The starting design is a minibinder of 89 residues that lays its second and third helices against a RelE/ParE family type II toxin-antitoxin toxin from Xanthomonas.

Target sequence: MSENDSSKKPAAKVRQLIWSKAVQRELQDLPAVKRNEFLVNLQMVCQGLPPAMKHEKLQAAGKGVIELKINGSPAYRCMYVERKNGSVVVLHATSKTGQGPDRQLIATTAERLKQLGADQ

Starting binder: NAIKLLIQKNGKHFLGFTKSQDEVIVYIYKLTKKALKKYAERKGKKKISKKELKKLFRRILKGVVKGYFKLQGIKVTDEIFDKLYEAMQ

Helix 2 covers target V40, M44 and the loop from L49 to A52. Helix 3 runs along target Q47, Q43 and V40, with binder L71 nestled among target W19, Q24, L27 and Q28. Binder loop residues L15 and F17 meet target N36. All structures and effects here are model predictions, untested by experiment.

## Design 1: positions 32 and 43

With T to W at position 32 and K to N at position 43, the predicted interaction is greatly weakened. The tryptophan grazes target V40 where threonine grazed M44, while position 43 makes no lasting contact either way. The binder moves and its loop leaves target N36, perhaps to accommodate the bulky ring.

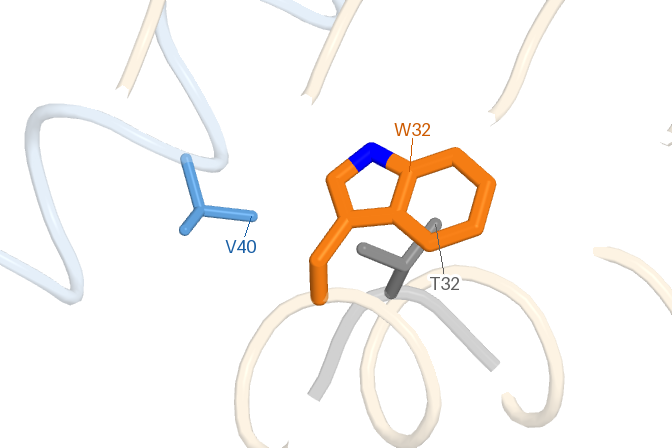
T to W at position 32 beside target V40, old binder overlaid on the new pose, with the old side chain gray, the new orange and target residues blue. These views use one predicted model apiece and draw its polar contacts as dashes; the description keeps to bonds found in a majority of the models.

## Design 2: positions 38 and 71

Per the model, binding falls far below the baseline, the best design so far, after K to R at position 38 and L to S at position 71. Arginine gains hydrogen bonds to the backbone of target P51 and A52. Serine keeps the backbone bond to target Q28 but gives up leucine's fit against W19, Q24, L27 and Q28, probably the greater loss.

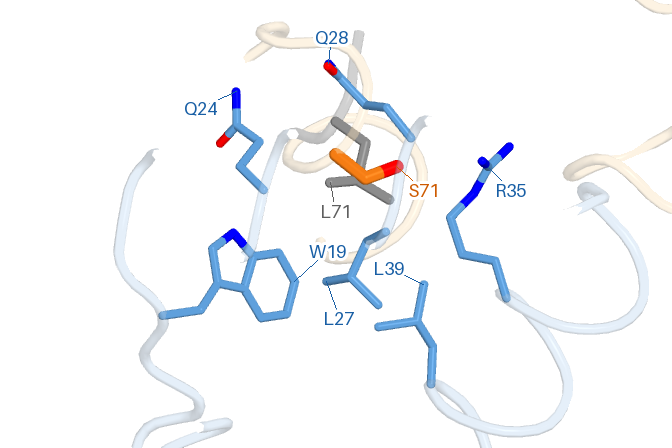
L to S at position 71, with target W19, Q24, L27 and Q28.

## Design 3: positions 24 and 42

Once V to R at position 24 and R to E at position 42 are in the sequence, expected affinity is higher. R24 reaches lightly to target A32, V33 and N36, and position 42 loses a faint contact with target P50. The binder resettles: Y27 meets target V33, and I28 and L31 replace the loop against target N36. Neither mutation can be credited alone, and both enter the baseline.

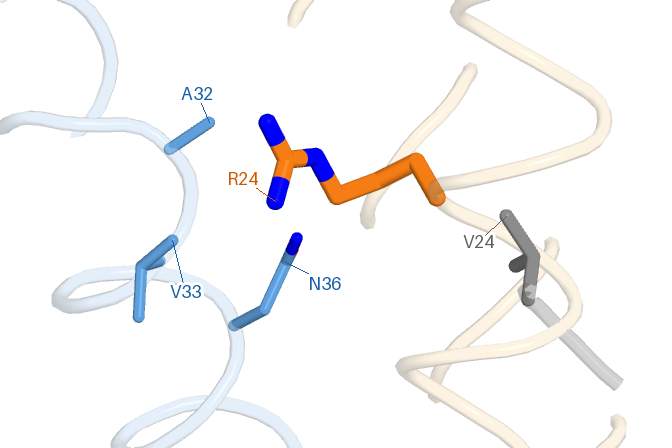
V to R at position 24, old binder overlaid on the new pose, with target A32, V33 and N36.

## Design 4: positions 28 and 60

Changing I to K at position 28 and I to V at position 60 seems to hurt predicted binding badly. Lysine leaves target N36 and only brushes V33. The shorter valine keeps target Q47 but loses Q43 and M44. The binder slides, plausibly because both helices lose nonpolar support.

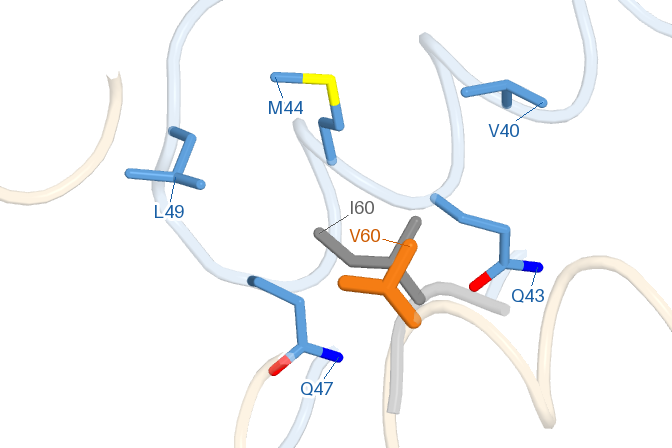
I to V at position 60, with target Q43, M44 and Q47.

## Design 5: positions 24 and 64

In the variant with R to E at position 24 and V to L at position 64, the modelled interaction is much weaker. Glutamate gains a hydrogen bond to target N36, and leucine retains valine's contacts with target L39, V40 and Q43. Binder I28 loses target N36 and binder K70 loses target W19, but the contacts hardly explain so large a drop.

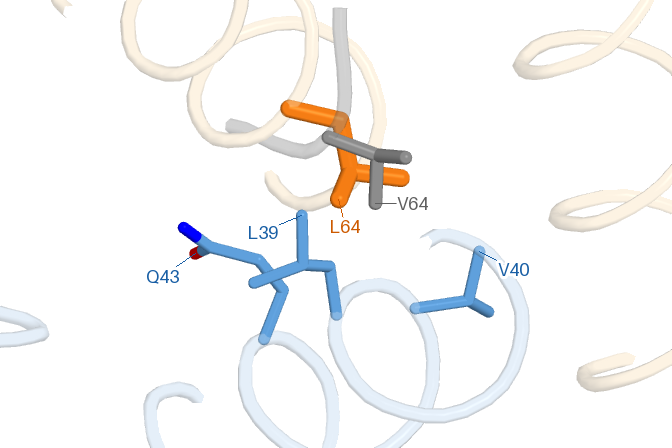
V to L at position 64, with target L39, V40 and Q43.

## Design 6: position 32

Computed binding moves sharply downward after T to R at position 32. Threonine lightly touches target V40, whereas arginine finds no steady partner. Binder Y27, I28 and L31 lose their hold on target V33 and N36. As with tryptophan, a large side chain here seems to displace helix 2.

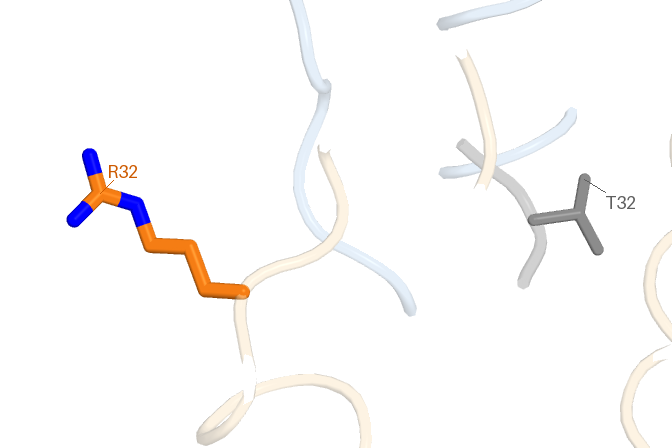
T to R at position 32, with the old binder overlaid on the new pose.

## Design 7: positions 36 and 60

With L to N at position 36 and I to L at position 60, expected affinity is far lower. Asparagine loses a slight contact with target L49, while L60 still meets target Q43, M44 and Q47. Helix 2 again slips off target V33 and N36. A polar residue at binder position 36 may unsettle that helix, though the mutations are not separated.

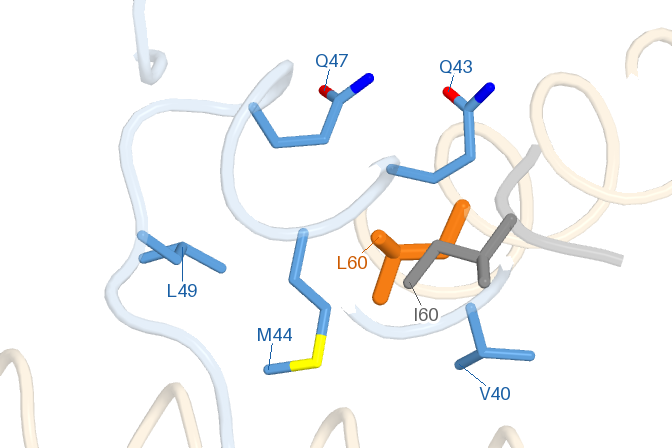
I to L at position 60, with target Q43, M44 and Q47.

## Design 8: position 60

The change from I to F at position 60 appears to hurt modelled binding. The binder adopts a different pose, with the ring against target Q47 and L49 and away from Q43 and M44. The space that isoleucine fills probably cannot take an aromatic ring.

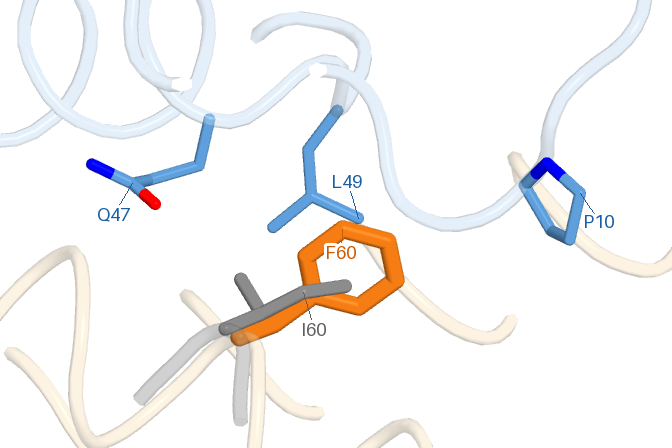
I to F at position 60, old binder overlaid on the new pose, with target P10, Q47 and L49.

## Design 9: position 68

In the variant with Y to E at position 68, the predicted interaction is strengthened. Tyrosine only skims target N36 and L39. Glutamate lies against target R35, forms a salt bridge with it and hydrogen-bonds to N36. Binder R24 also bonds to target N36, although binder K70 leaves target W19. A carboxylate appears to suit this positive, polar patch, and E68 joins the baseline.

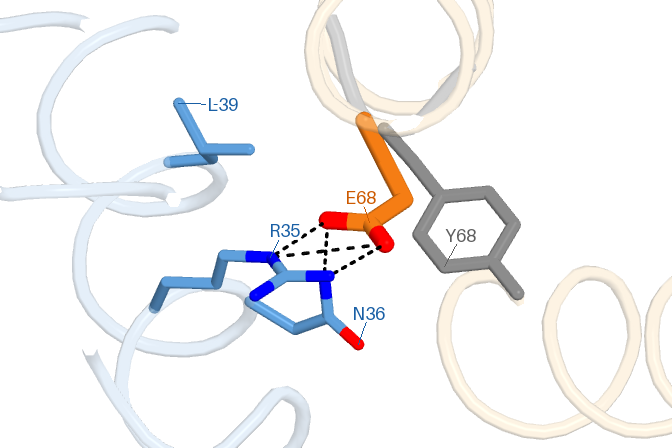
Y to E at position 68, with target R35, N36 and L39.

## Design 10: position 68

Per the model, binding moves downward after E to F at position 68. Phenylalanine skims target N36 and L39 much as tyrosine did. The salt bridge to target R35 disappears, as do the bonds from binder positions 24 and 68 to target N36, supporting the value of that polar network.

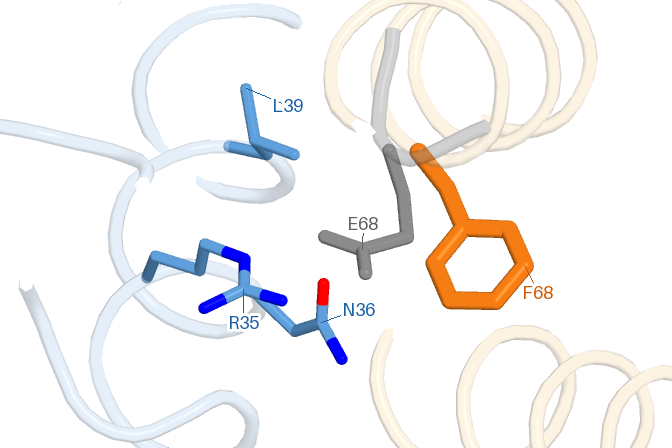
E to F at position 68, with target R35, N36 and L39.

## Design 11: positions 27 and 64

Once Y to I at position 27 and V to F at position 64 are present, expected affinity is much lower. Isoleucine loses tyrosine's contact with target V33, and phenylalanine keeps target L39 and V40 but loses Q43. The binder repositions and I60 leaves target Q47, perhaps because the ring crowds the interface.

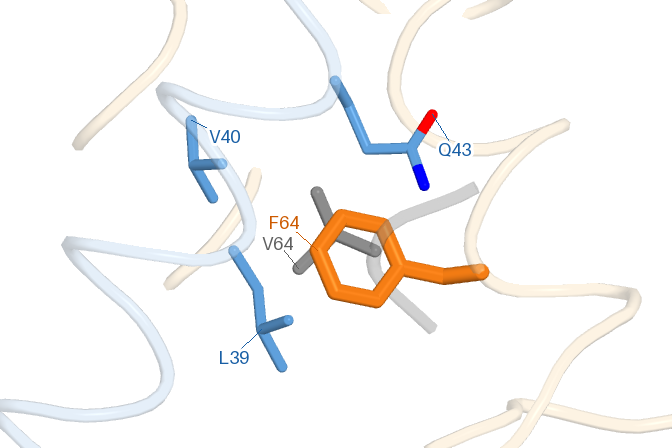
V to F at position 64, with target L39, V40 and Q43.

## Design 12: positions 60 and 68

Changing I to L at position 60 and E to K at position 68 seems to harm predicted binding. Leucine holds target Q43 and M44 but loses Q47. Lysine forfeits the salt bridge to target R35 and the hydrogen bond to N36. That fits a preference for an acid here, though leucine may share the cost.

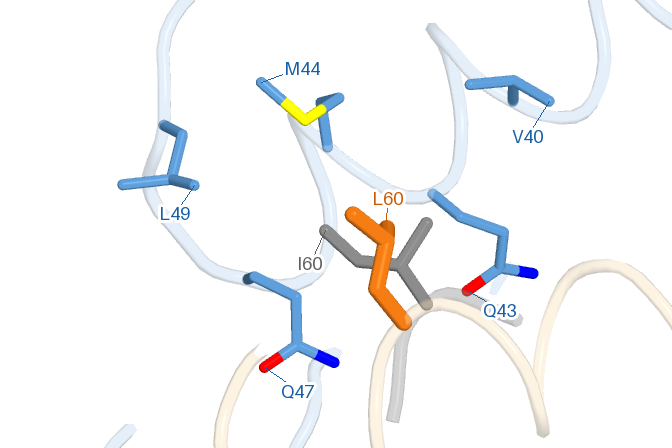
I to L at position 60, with target Q43, M44 and Q47.

## Design 13: position 35

With A to W at position 35, the modelled interaction is essentially preserved. Alanine just reaches target V40, M44 and A52. Tryptophan rests against target E37, V40, A52 and M53 and hydrogen-bonds to E37. The added contact brings no clear gain, for reasons the contacts do not reveal, so A35 stays.

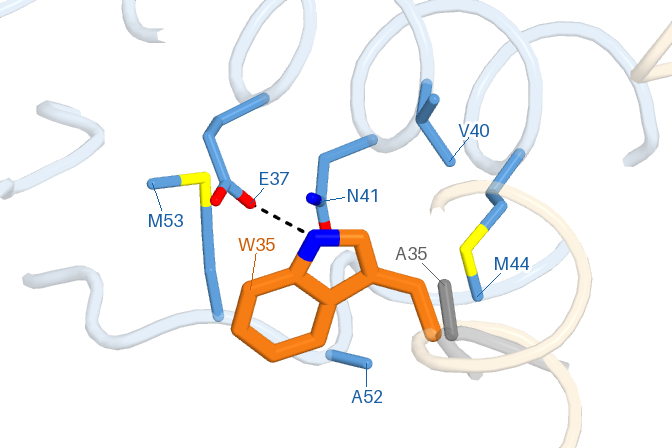
A to W at position 35, with target E37, V40, A52 and M53.

## Design 14: positions 59 and 64

Computed binding drops steeply after R to T at position 59 and V to Q at position 64. Threonine loses arginine's hydrogen bond and close contact with target Q47. Glutamine bonds to target N36 but leaves Q43. Binder R24 loses its bond to target N36 and sits near target R35, where like charges may repel.

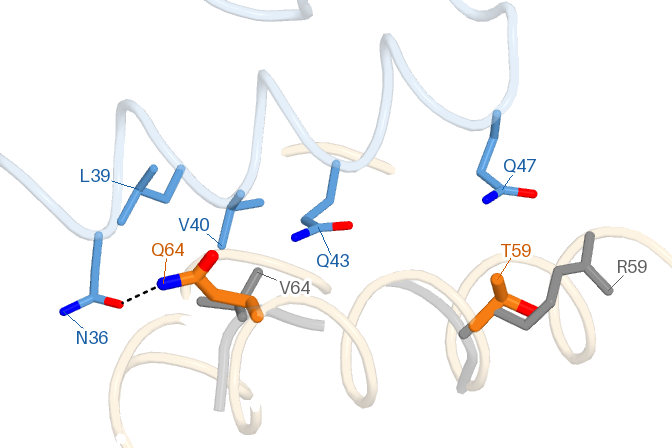
R to T at position 59 and V to Q at position 64, with target N36, L39, V40, Q43 and Q47.

## Design 15: position 28

Once I to H at position 28 is in place, expected affinity is lower. Histidine keeps isoleucine's contact with target N36 and adds a hydrogen bond, but binder R24 and E68 both lose theirs to that residue. The new bond apparently competes with a more useful arrangement.

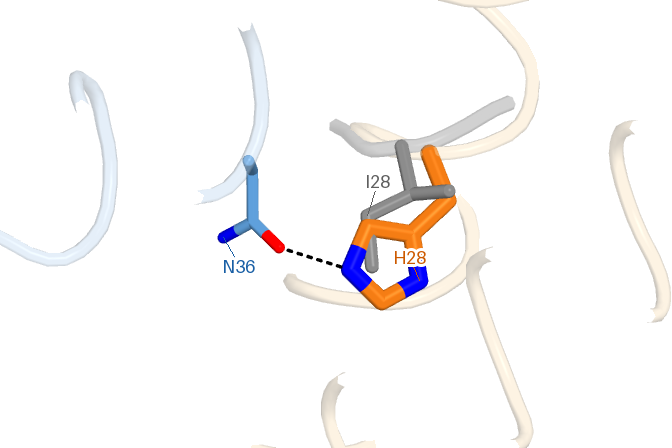
I to H at position 28, with target N36.

## Design 16: positions 24 and 64

Changing R to D at position 24 and V to Q at position 64 appears to damage modelled binding severely. The short aspartate loses the hydrogen bond to target N36, and glutamine keeps only L39 of valine's target partners. The binder shifts, breaking the salt bridge from E68 to target R35 and pulling I60 off target M44 and Q47.

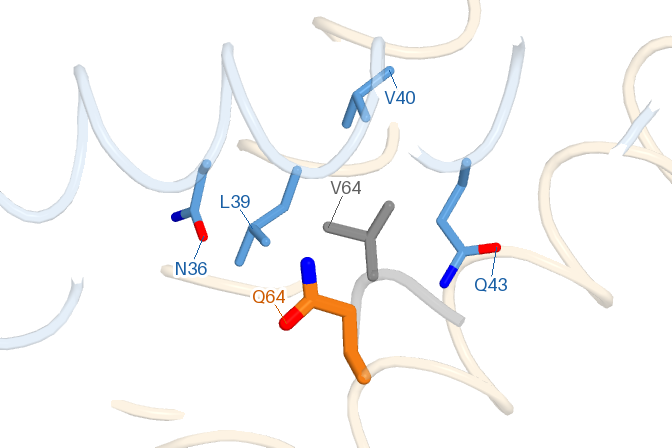
V to Q at position 64, with target N36, L39, V40 and Q43.

## Design 17: position 31

In the variant with L to E at position 31, the predicted interaction holds about steady. Leucine lies against target N36 and V40, whereas glutamate merely brushes V40. Those contacts seem dispensable, but nothing is gained and L31 stays.

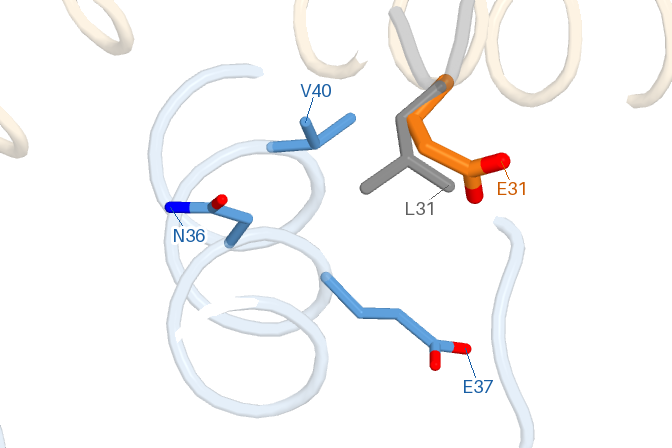
L to E at position 31, with target N36, E37 and V40.

## Design 18: positions 60 and 71

Per the model, binding declines after I to M at position 60 and L to Y at position 71. Methionine keeps target Q43, M44 and Q47. Tyrosine keeps leucine's neighbours and adds target R35, but loses the backbone hydrogen bond to target Q28. That loss or methionine's flexibility could be responsible.

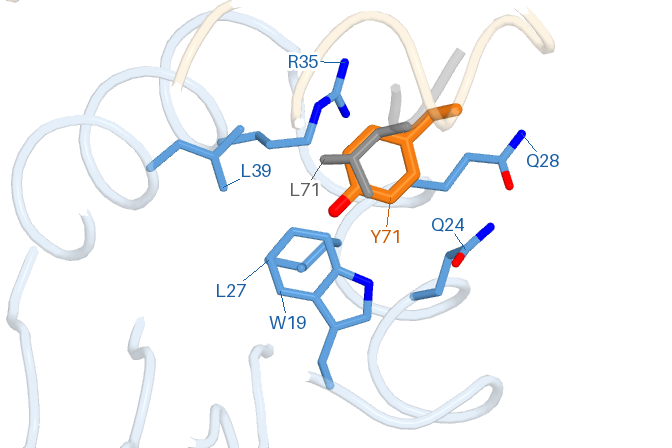
L to Y at position 71, with target W19, Q24, L27, Q28 and R35.

## The resulting binder

The best overall is design 9, carrying V to R at position 24, R to E at position 42 and Y to E at position 68. It is predicted to bind far better than the start, with a confidently modelled interface.

Final binder: NAIKLLIQKNGKHFLGFTKSQDERIVYIYKLTKKALKKYAEEKGKKKISKKELKKLFRRILKGVVKGEFKLQGIKVTDEIFDKLYEAMQ

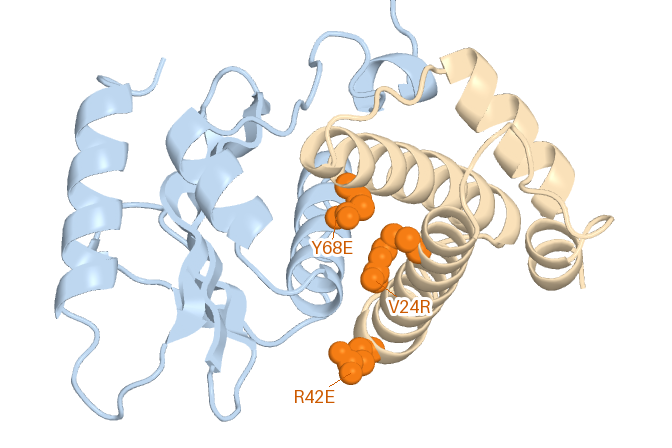
The final complex, target pale blue and binder pale orange, with side chains that differ from the start as orange spheres.

## What this target wants

The predictions favor an aliphatic strip on helix 3: I60 against target Q43, M44 and Q47, V64 against target L39, V40 and Q43, and L71 beside target W19 and L27. Every replacement at these positions fares worse, although most come with a second mutation.

The clearest predicted preference is glutamate at position 68, pairing with target R35 and sharing target N36 with binder R24. Nonpolar I28 suits this network. The best model also keeps binder Y27 on target V33, R59 bonded to target Q47, and K38 and Y39 against the target loop from L49 to A52.

The predictions argue against large residues at binder position 32, aromatic rings at 60 and 68, and new hydrogen bonds that displace existing ones at target N36. Positions 31 and 35 tolerate the substitutions tried, a reminder that more contact need not mean stronger predicted binding.